User: Which surface does this antibody Fv cover on its target, a Lar family restriction alleviation protein from Acinetobacter?

Target: MDFQNIIKARQAITDKHGTKKPQLTFGGEMPCPICDKGTLGYQISAVNGHINASCETEECVHWME

Starting design: VH: QVQLVQSGAEVKKPGASVKVSCKASGYTSTNDFIHWVRQAPGQRLEWMGWILPEYGMTRYSQKFQDRVTITRDTSTTTAYMELSSLRSEDTAVYYCALMRVDDDGYTIDIWGQGTMVTVSS VL: DIVMTQSPDSLAVSLGERATINCKSSQSLLSSNVKKNALAWYQQKPGQPPNLLIYWESTRASGVPDRFSGSGSGTDFTLTISSLQAEDVAVYYCHQLYSRTTTFGGGTKVEIK

Folding the sequences together gives this model.
Amino acid sequence: MDFQNIIKARQAITDKHGTKKPQLTFGGEMPCPICDKGTLGYQISAVNGHINASCETEECVHWME
Amino acid sequence: QVQLVQSGAEVKKPGASVKVSCKASGYTSTNDFIHWVRQAPGQRLEWMGWILPEYGMTRYSQKFQDRVTITRDTSTTTAYMELSSLRSEDTAVYYCALMRVDDDGYTIDIWGQGTMVTVSS
Amino acid sequence: DIVMTQSPDSLAVSLGERATINCKSSQSLLSSNVKKNALAWYQQKPGQPPNLLIYWESTRASGVPDRFSGSGSGTDFTLTISSLQAEDVAVYYCHQLYSRTTTFGGGTKVEIK
Repeated sequence: MDFQNIIKARQAITDKHGTKKPQLTFGGEMPCPICDKGTLGYQISAVNGHINASCETEECVHWME
Repeated sequence: QVQLVQSGAEVKKPGASVKVSCKASGYTSTNDFIHWVRQAPGQRLEWMGWILPEYGMTRYSQKFQDRVTITRDTSTTTAYMELSSLRSEDTAVYYCALMRVDDDGYTIDIWGQGTMVTVSS
Repeated sequence: DIVMTQSPDSLAVSLGERATINCKSSQSLLSSNVKKNALAWYQQKPGQPPNLLIYWESTRASGVPDRFSGSGSGTDFTLTISSLQAEDVAVYYCHQLYSRTTTFGGGTKVEIK
């Protein structure tokens, strides 16, 4: 997995939602900044601010924190 | 500018643990990583792991994963590397290094001064 | 882990001559998004931390003299010092930042002949 793709997608999520952990765990979506074709789905934990994310495009980007 | 200042030199006996600190000054980014790299005398650089300090997310070298723990204290902007079950082969300088992330990629360009850890009986 | 293999282990070069250091990765380092190889070069002098010379294969870090250049083809990468100066005596390391588990080459010691 290309580390740059994880870093860039994570940055896009934190640019949108900030870096503070949320009061409630929530999910979201955005146009995938990596492939420009799919949707990047993600979840941000209220416990520690960790992000789990996956692009619907096969072989694009996914990670769990 | 950002600086990384590490704790002082340590002398340990085999079987002990060591915990080295790395304090960032001037550091404000939450998406930057702290890497830990060691170098035994006259030997190559050896990557040990990294932490994303704001979130506590870590990744370890397979060689060290059973003995190394990287943590942080966000209130003091300090990262820690603890290496357990020390052996004489762990005698090395331990560096922390900042990986700065921007829109165009990432680089590791800021290094701490190094912490000498000597393991001897 | 991605294995990085440097050659030679040591190199003696006359002042003003060209020094060429090679590094080979066990797999591609090409970032699909950046469209560059995630490969860096560091210079290290005794008793000092490493200093960044080159990142993303060929981009010179700020303040690094023009005599340092990086290039590559496939999984083969090269650091070139076009005219060796006395202050260039050091150990040089390649470093891959493609994987979440980054790795260094074994180093190449450059000396004056």

Expert: The site is the target's N-terminal helix, with neighbouring loops and strands. All structures and outcomes here are computed, and none comes from an experiment. Numbering runs sequentially along each chain; binder residues carry VH or VL, and unprefixed residues are the target's.

User: What does VH Asn31→Trp do in CDR-H1?

Expert: The starting design has no reliable pose, so the asparagine's partners are unknown. Predicted binding is about the same. The pose stays uncertain, and the swap is dropped.

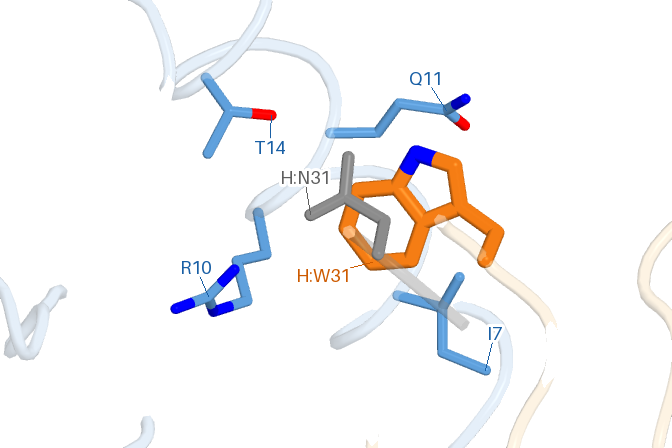
VH Asn31→Trp, with the old side chain gray, the new one orange, and target Ile7, Arg10, Gln11 and Thr14 blue. These views use one predicted model apiece and draw its polar contacts as dashes; the discussion ignores those that don't recur across predictions.

User: And VH Leu52→Glu in CDR-H2?

Expert: The leucine's contacts are also unknown. Glutamate comes out behind the starting design in the prediction. It puts a charge in place of a hydrophobic group, but no dependable pose explains the loss. Leucine stays.

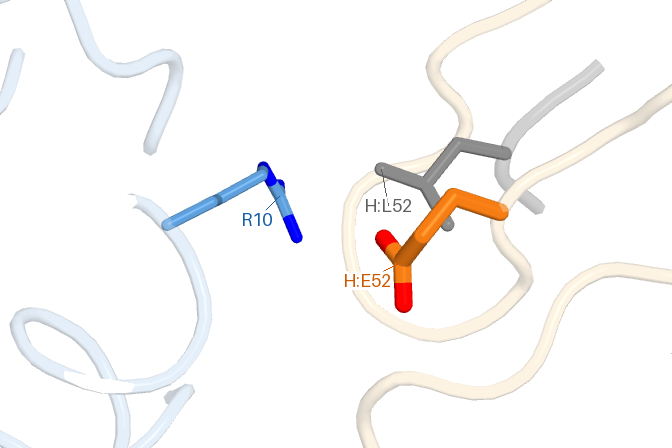
VH Leu52→Glu beside target Arg10.

User: What about VH Thr28→Ile + VH Thr30→Ala + VH Met57→Ser + VL Trp56→Phe?

Expert: These sit in CDR-H1, H2 and L2, with no assignable contacts beforehand. Predicted binding is stronger, making this the best design so far. A defined pose emerges: VH Ala30 rests against Thr19, VH Ser57 hydrogen-bonds to Glu65, VL Phe56 grazes Gln4, and VH Ile28 has no lasting partner. Smaller side chains may let the loops settle closer, though no single swap can take the credit.

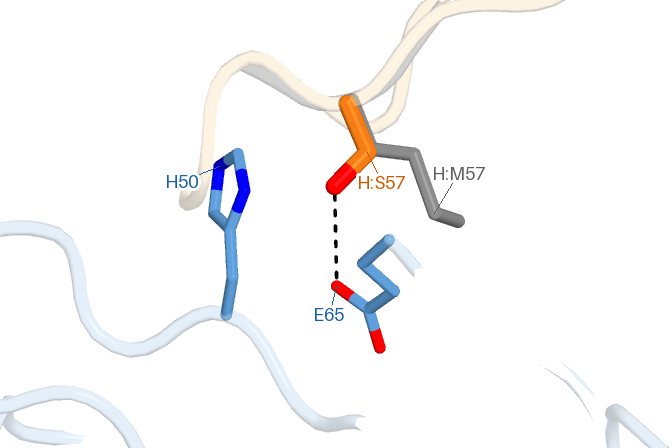
VH Met57→Ser near target His50 and Glu65.

User: Building on that, how does VL Ser99→Gln fare?

Expert: This CDR-L3 serine only brushes Met1 and Phe3. The prediction hardly moves. Glutamine makes the same faint contacts, suggesting a peripheral position, and serine is retained.

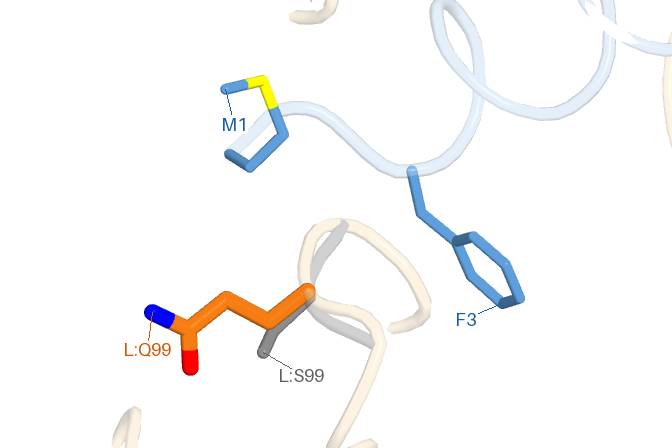
VL Ser99→Gln with target Met1 and Phe3.

User: What happens with VH Asn31→Asp?

Expert: In the current pose, the asparagine hydrogen-bonds to Arg10 and Thr14. Predicted affinity is essentially unchanged, so it stays. Aspartate bonds to Gln11 instead and VH Tyr106 gains contact with Phe3, while the bonds from VL Ser32 to Asn5 and VL Asn33 to Lys8 disappear. Gains and losses may cancel.

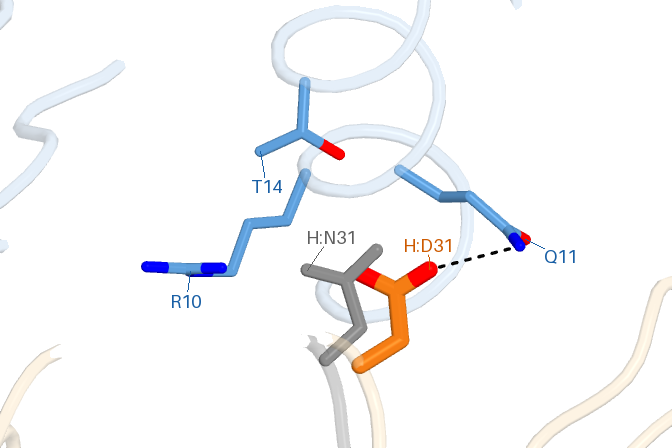
VH Asn31→Asp alongside target Arg10, Gln11 and Thr14.

User: And VH Phe33→Ile?

Expert: This CDR-H1 ring lies against Phe3 and Ile7. The calculation favors isoleucine, which is carried forward. It keeps both hydrophobic contacts, while VH Asn31 adds packing with Arg10 and a bond to Gln11, and VH Ser57 adds a bond to His50. VH Tyr106 and VL Val34 lose packing against Gln4. The smaller side chain plausibly lets nearby polar groups seat better.

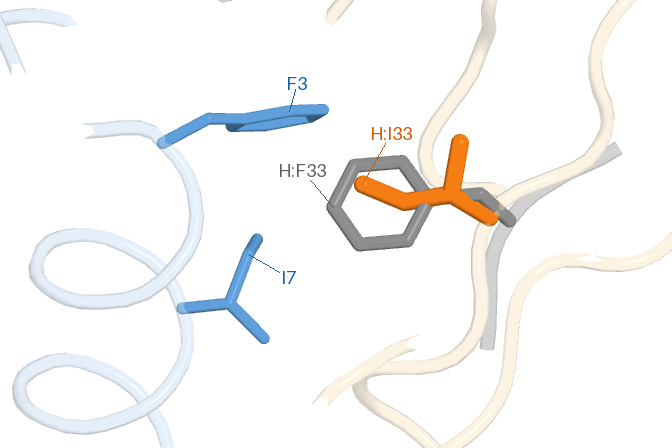
VH Phe33→Ile facing target Phe3 and Ile7.

User: What does the model make of VH Arg59→Met?

Expert: The CDR-H2 arginine has no persistent target contact. Predicted affinity increases, and methionine joins the best design so far. It has no steady partner either, and VH Tyr106 loses a hydrogen bond to Gln11, so the contacts do not explain the gain.

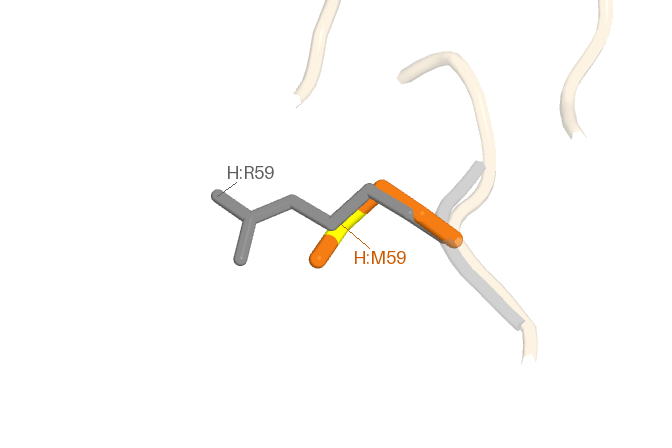
VH Arg59→Met, with no target residue close enough to draw.

User: Suppose the next step is VH Ile28→Thr + VH Ala30→Thr + VH Ser57→Met + VL Phe56→Trp?

Expert: That restores four starting residues. At present VH Ala30 touches Thr19, VH Ser57 bonds to His50 and Glu65, VL Phe56 leans on Gln4, and VH Ile28 is unengaged. Predicted binding is far weaker, and the reversal is discarded. The pose becomes uncertain again, perhaps because one or more bulkier residues crowd the interface.

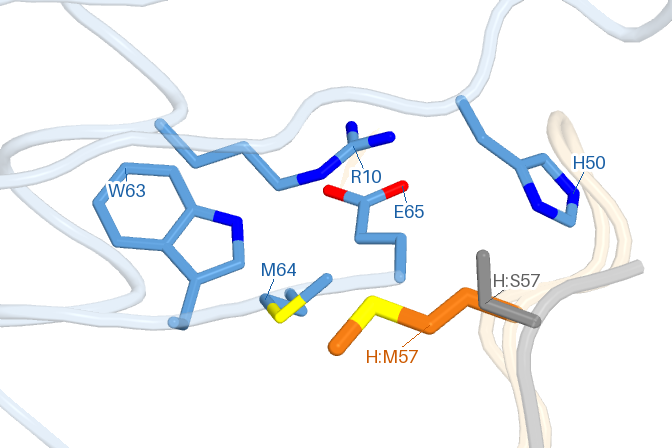
VH Ser57→Met amid target Arg10, His50, Trp63, Met64 and Glu65.

User: How about VH Asp102→Thr in CDR-H3?

Expert: The aspartate makes no lasting contact with the target. By the model, the threonine version is more likely to bind, and it becomes the best design so far. A negative charge is gone, but threonine also lacks a partner, leaving the cause unclear.

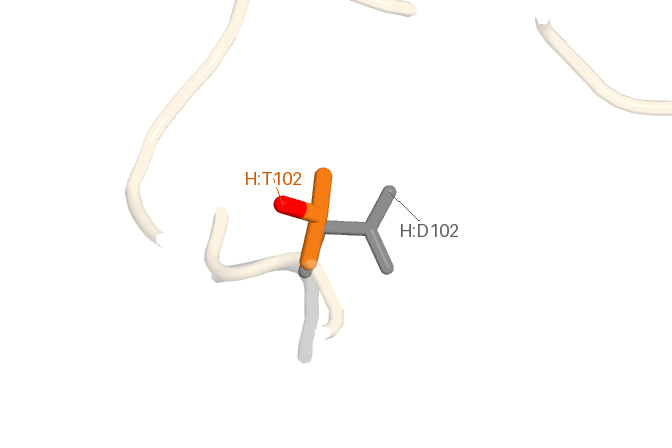
VH Asp102→Thr, with no target residue within drawing range.

User: What follows from VH Asn31→His + VH Tyr106→Asn + VL Asn33→Ile + VL Val34→Asn?

Expert: VH Asn31 bonds to Arg10, Gln11 and Thr14, while VH Tyr106 touches Ile7 and bonds through its backbone to Gln4. In CDR-L1, VL Asn33 bonds to Lys8 and the Ile34 backbone, and VL Val34 meets Gln4. The combination is strongly disfavored by the calculation and is dropped. No reliable pose remains. Disturbing polar contacts on both chains may be responsible, but the individual effects cannot be separated.

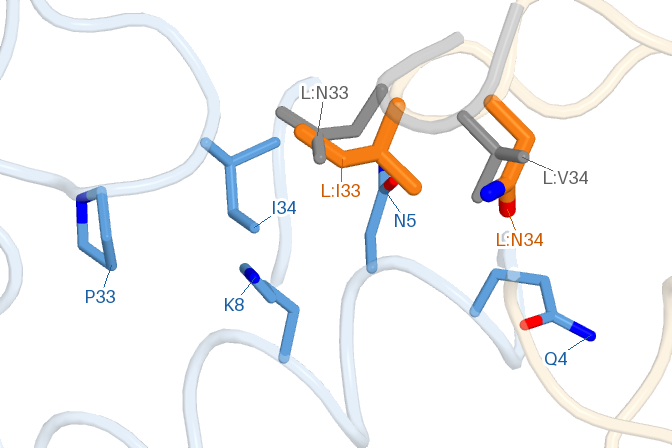
VL Asn33→Ile + VL Val34→Asn near target Gln4, Asn5, Lys8, Pro33 and Ile34.

User: And VH Trp50→Tyr + VH Gly105→Tyr + VL Ser32→Gly + VL Phe56→Asn?

Expert: VH Trp50 presses against Phe3, VH Gly105 skims Gln4, VL Ser32 bonds to Asp2 and Asn5, and VL Phe56 rests on Gln4. Predicted affinity decreases, so none is kept. VH Tyr50 still meets Phe3, VH Tyr105 finds no steady partner, VL Asn56 bonds to Gln4, and VL Gly32 keeps only the backbone bond to Asp2. Packing shifts elsewhere, and VH Tyr106 loses its backbone bond to Gln4. The lost bonds may contribute, though no swap is isolated.

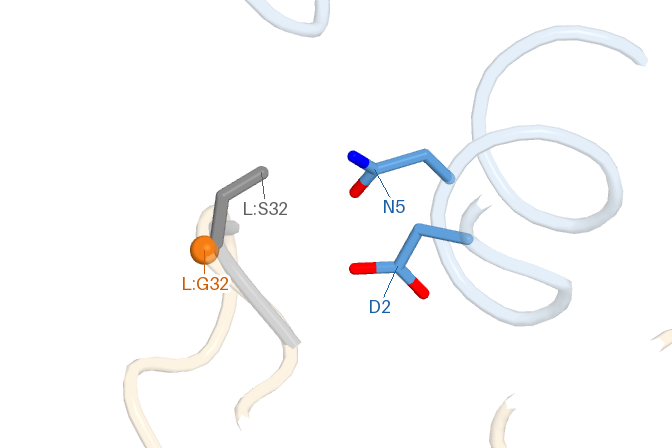
VL Ser32→Gly beside target Asp2 and Asn5.

User: What about VH Gly56→Arg?

Expert: This CDR-H2 glycine just reaches His50. Arginine comes out far behind in the prediction, so glycine stays. The new side chain bonds to His50 and packs against it and Glu65, but VH Ser57 loses its bonds to both. Arginine seems to displace a better-placed neighbour.

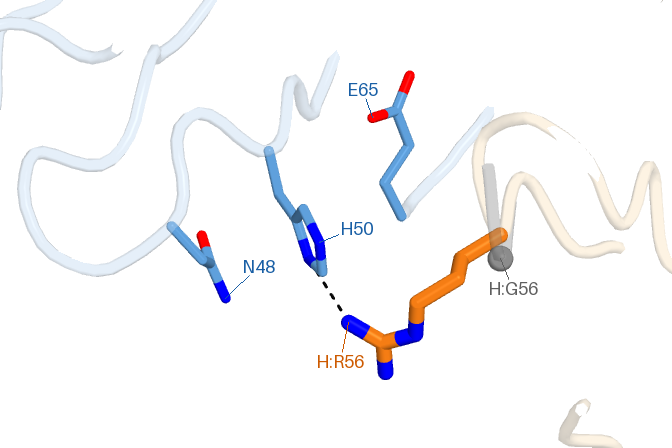
VH Gly56→Arg near target Asn48, His50 and Glu65, with the old binder overlaid on the new pose.

User: Does VL Thr102→Ser change anything?

Expert: The CDR-L3 threonine sits against Phe3. The two designs are about level in the calculation, and threonine remains. Serine lacks its methyl group and loses the contact, which apparently contributes little.

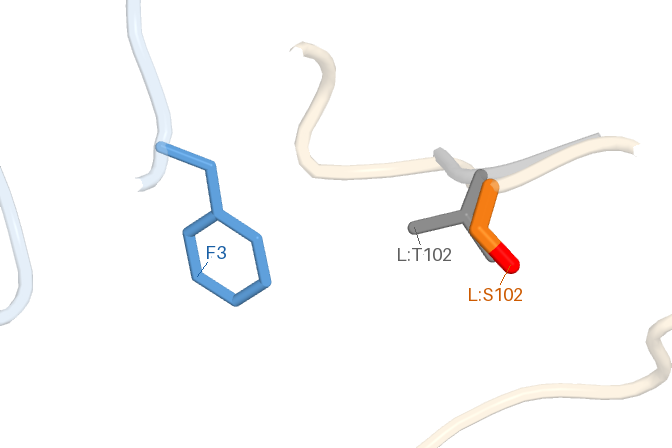
VL Thr102→Ser next to target Phe3.

User: How does VH Asn31→Thr fare?

Expert: The asparagine bonds to Arg10, Gln11 and Thr14 and also packs against Arg10. Predicted affinity decreases sharply, and the swap is rejected. Threonine merely touches Gln11, while VH Tyr55 loses its bond to the Thr19 backbone and its contact with Gly49. The branched side chain probably lacks the reach to hydrogen-bond with this helix, as asparagine and aspartate do.

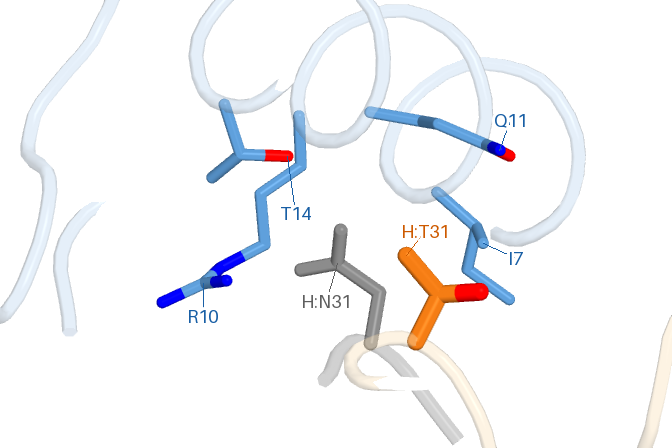
VH Asn31→Thr with target Ile7, Arg10, Gln11 and Thr14.

User: And VL Phe56→Leu?

Expert: The CDR-L2 ring rests on Gln4. Predicted binding is weaker, so phenylalanine is kept. Leucine holds no steady contact, and VL Leu97 loses its backbone bond to Gln4. A flat ring of this size may help position that glutamine.

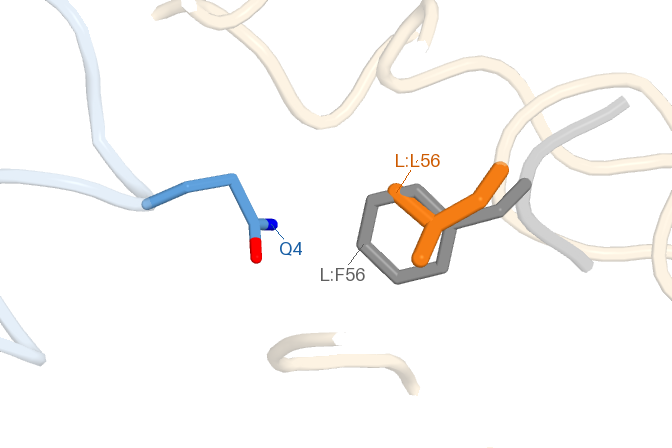
VL Phe56→Leu beside target Gln4.

User: What does VH Tyr106→Ile do?

Expert: This CDR-H3 tyrosine touches Ile7, and its backbone bonds to Gln4. The prediction is much the same, so tyrosine stays. Isoleucine preserves the bond and packs against Phe3, Gln4 and Ile7. VH Met99 and VH Val101 gain contact with Ile7, and VL Leu97 gains Phe3 but loses its bond to Gln4. The extra packing may only offset that loss.

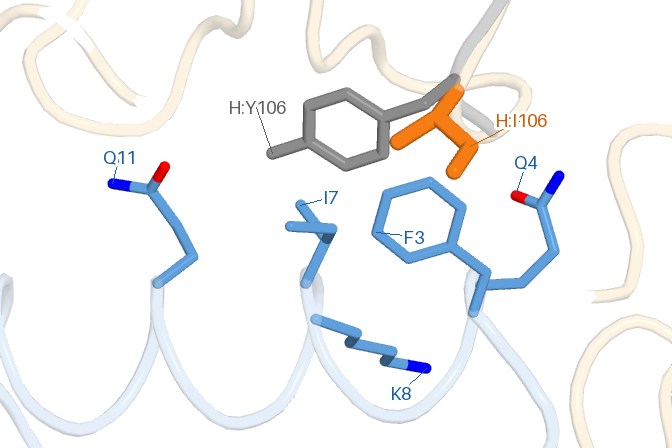
VH Tyr106→Ile among target Phe3, Gln4, Ile7, Lys8 and Gln11.

User: Which design is best overall?

Expert: It is the one reached with VH Asp102→Thr: VH: QVQLVQSGAEVKKPGASVKVSCKASGYISANDIIHWVRQAPGQRLEWMGWILPEYGSTMYSQKFQDRVTITRDTSTTTAYMELSSLRSEDTAVYYCALMRVTDDGYTIDIWGQGTMVTVSS VL: DIVMTQSPDSLAVSLGERATINCKSSQSLLSSNVKKNALAWYQQKPGQPPNLLIYFESTRASGVPDRFSGSGSGTDFTLTISSLQAEDVAVYYCHQLYSRTTTFGGGTKVEIK

It carries VH Thr28→Ile + VH Thr30→Ala + VH Phe33→Ile + VH Met57→Ser + VH Arg59→Met + VH Asp102→Thr + VL Trp56→Phe. Its predicted binding is far stronger than the starting design's, with a confidently modelled interface.

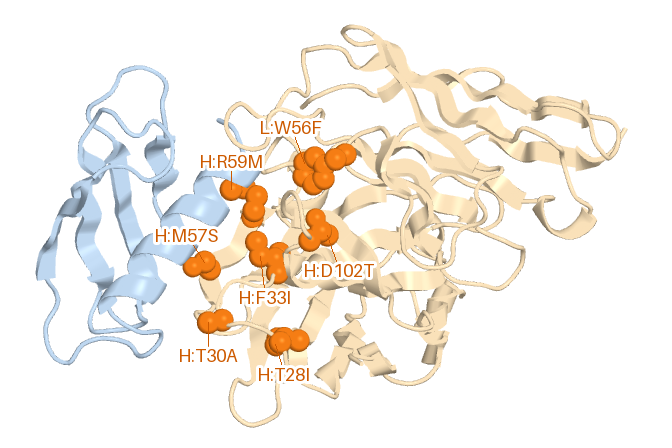
The whole final complex, with the target pale blue, the binder pale orange and side chains that differ from the start as orange spheres.

User: So what does this target want from a binder?

Expert: The predictions favor a hydrophobic centre surrounded by well-placed hydrogen bonds. VH Ile33, VH Trp50, VH Met99 and VH Tyr106 together cover Phe3 and Ile7. Isoleucine is preferred to phenylalanine at VH 33 and roughly matches tyrosine at VH 106.

Around that centre, they favor asparagine at VH 31 for Arg10, Gln11 and Thr14, with aspartate tolerated in an earlier design, and phenylalanine at VL 56 against Gln4. The preferred design also has small residues at VH 56 and VH 57 by His50 and Glu65, VH Ala30 and VH Tyr55 against Thr19, and polar VL Ser32 and VL Asn33 for Asp2, Asn5 and Lys8. VH Met59 and VH Thr102 help in the calculation without steady contacts.

The model disfavors threonine at VH 31, glutamate at VH 52, leucine at VL 56 and arginine at VH 56, whose new contacts come at the expense of a neighbour's hydrogen bonds.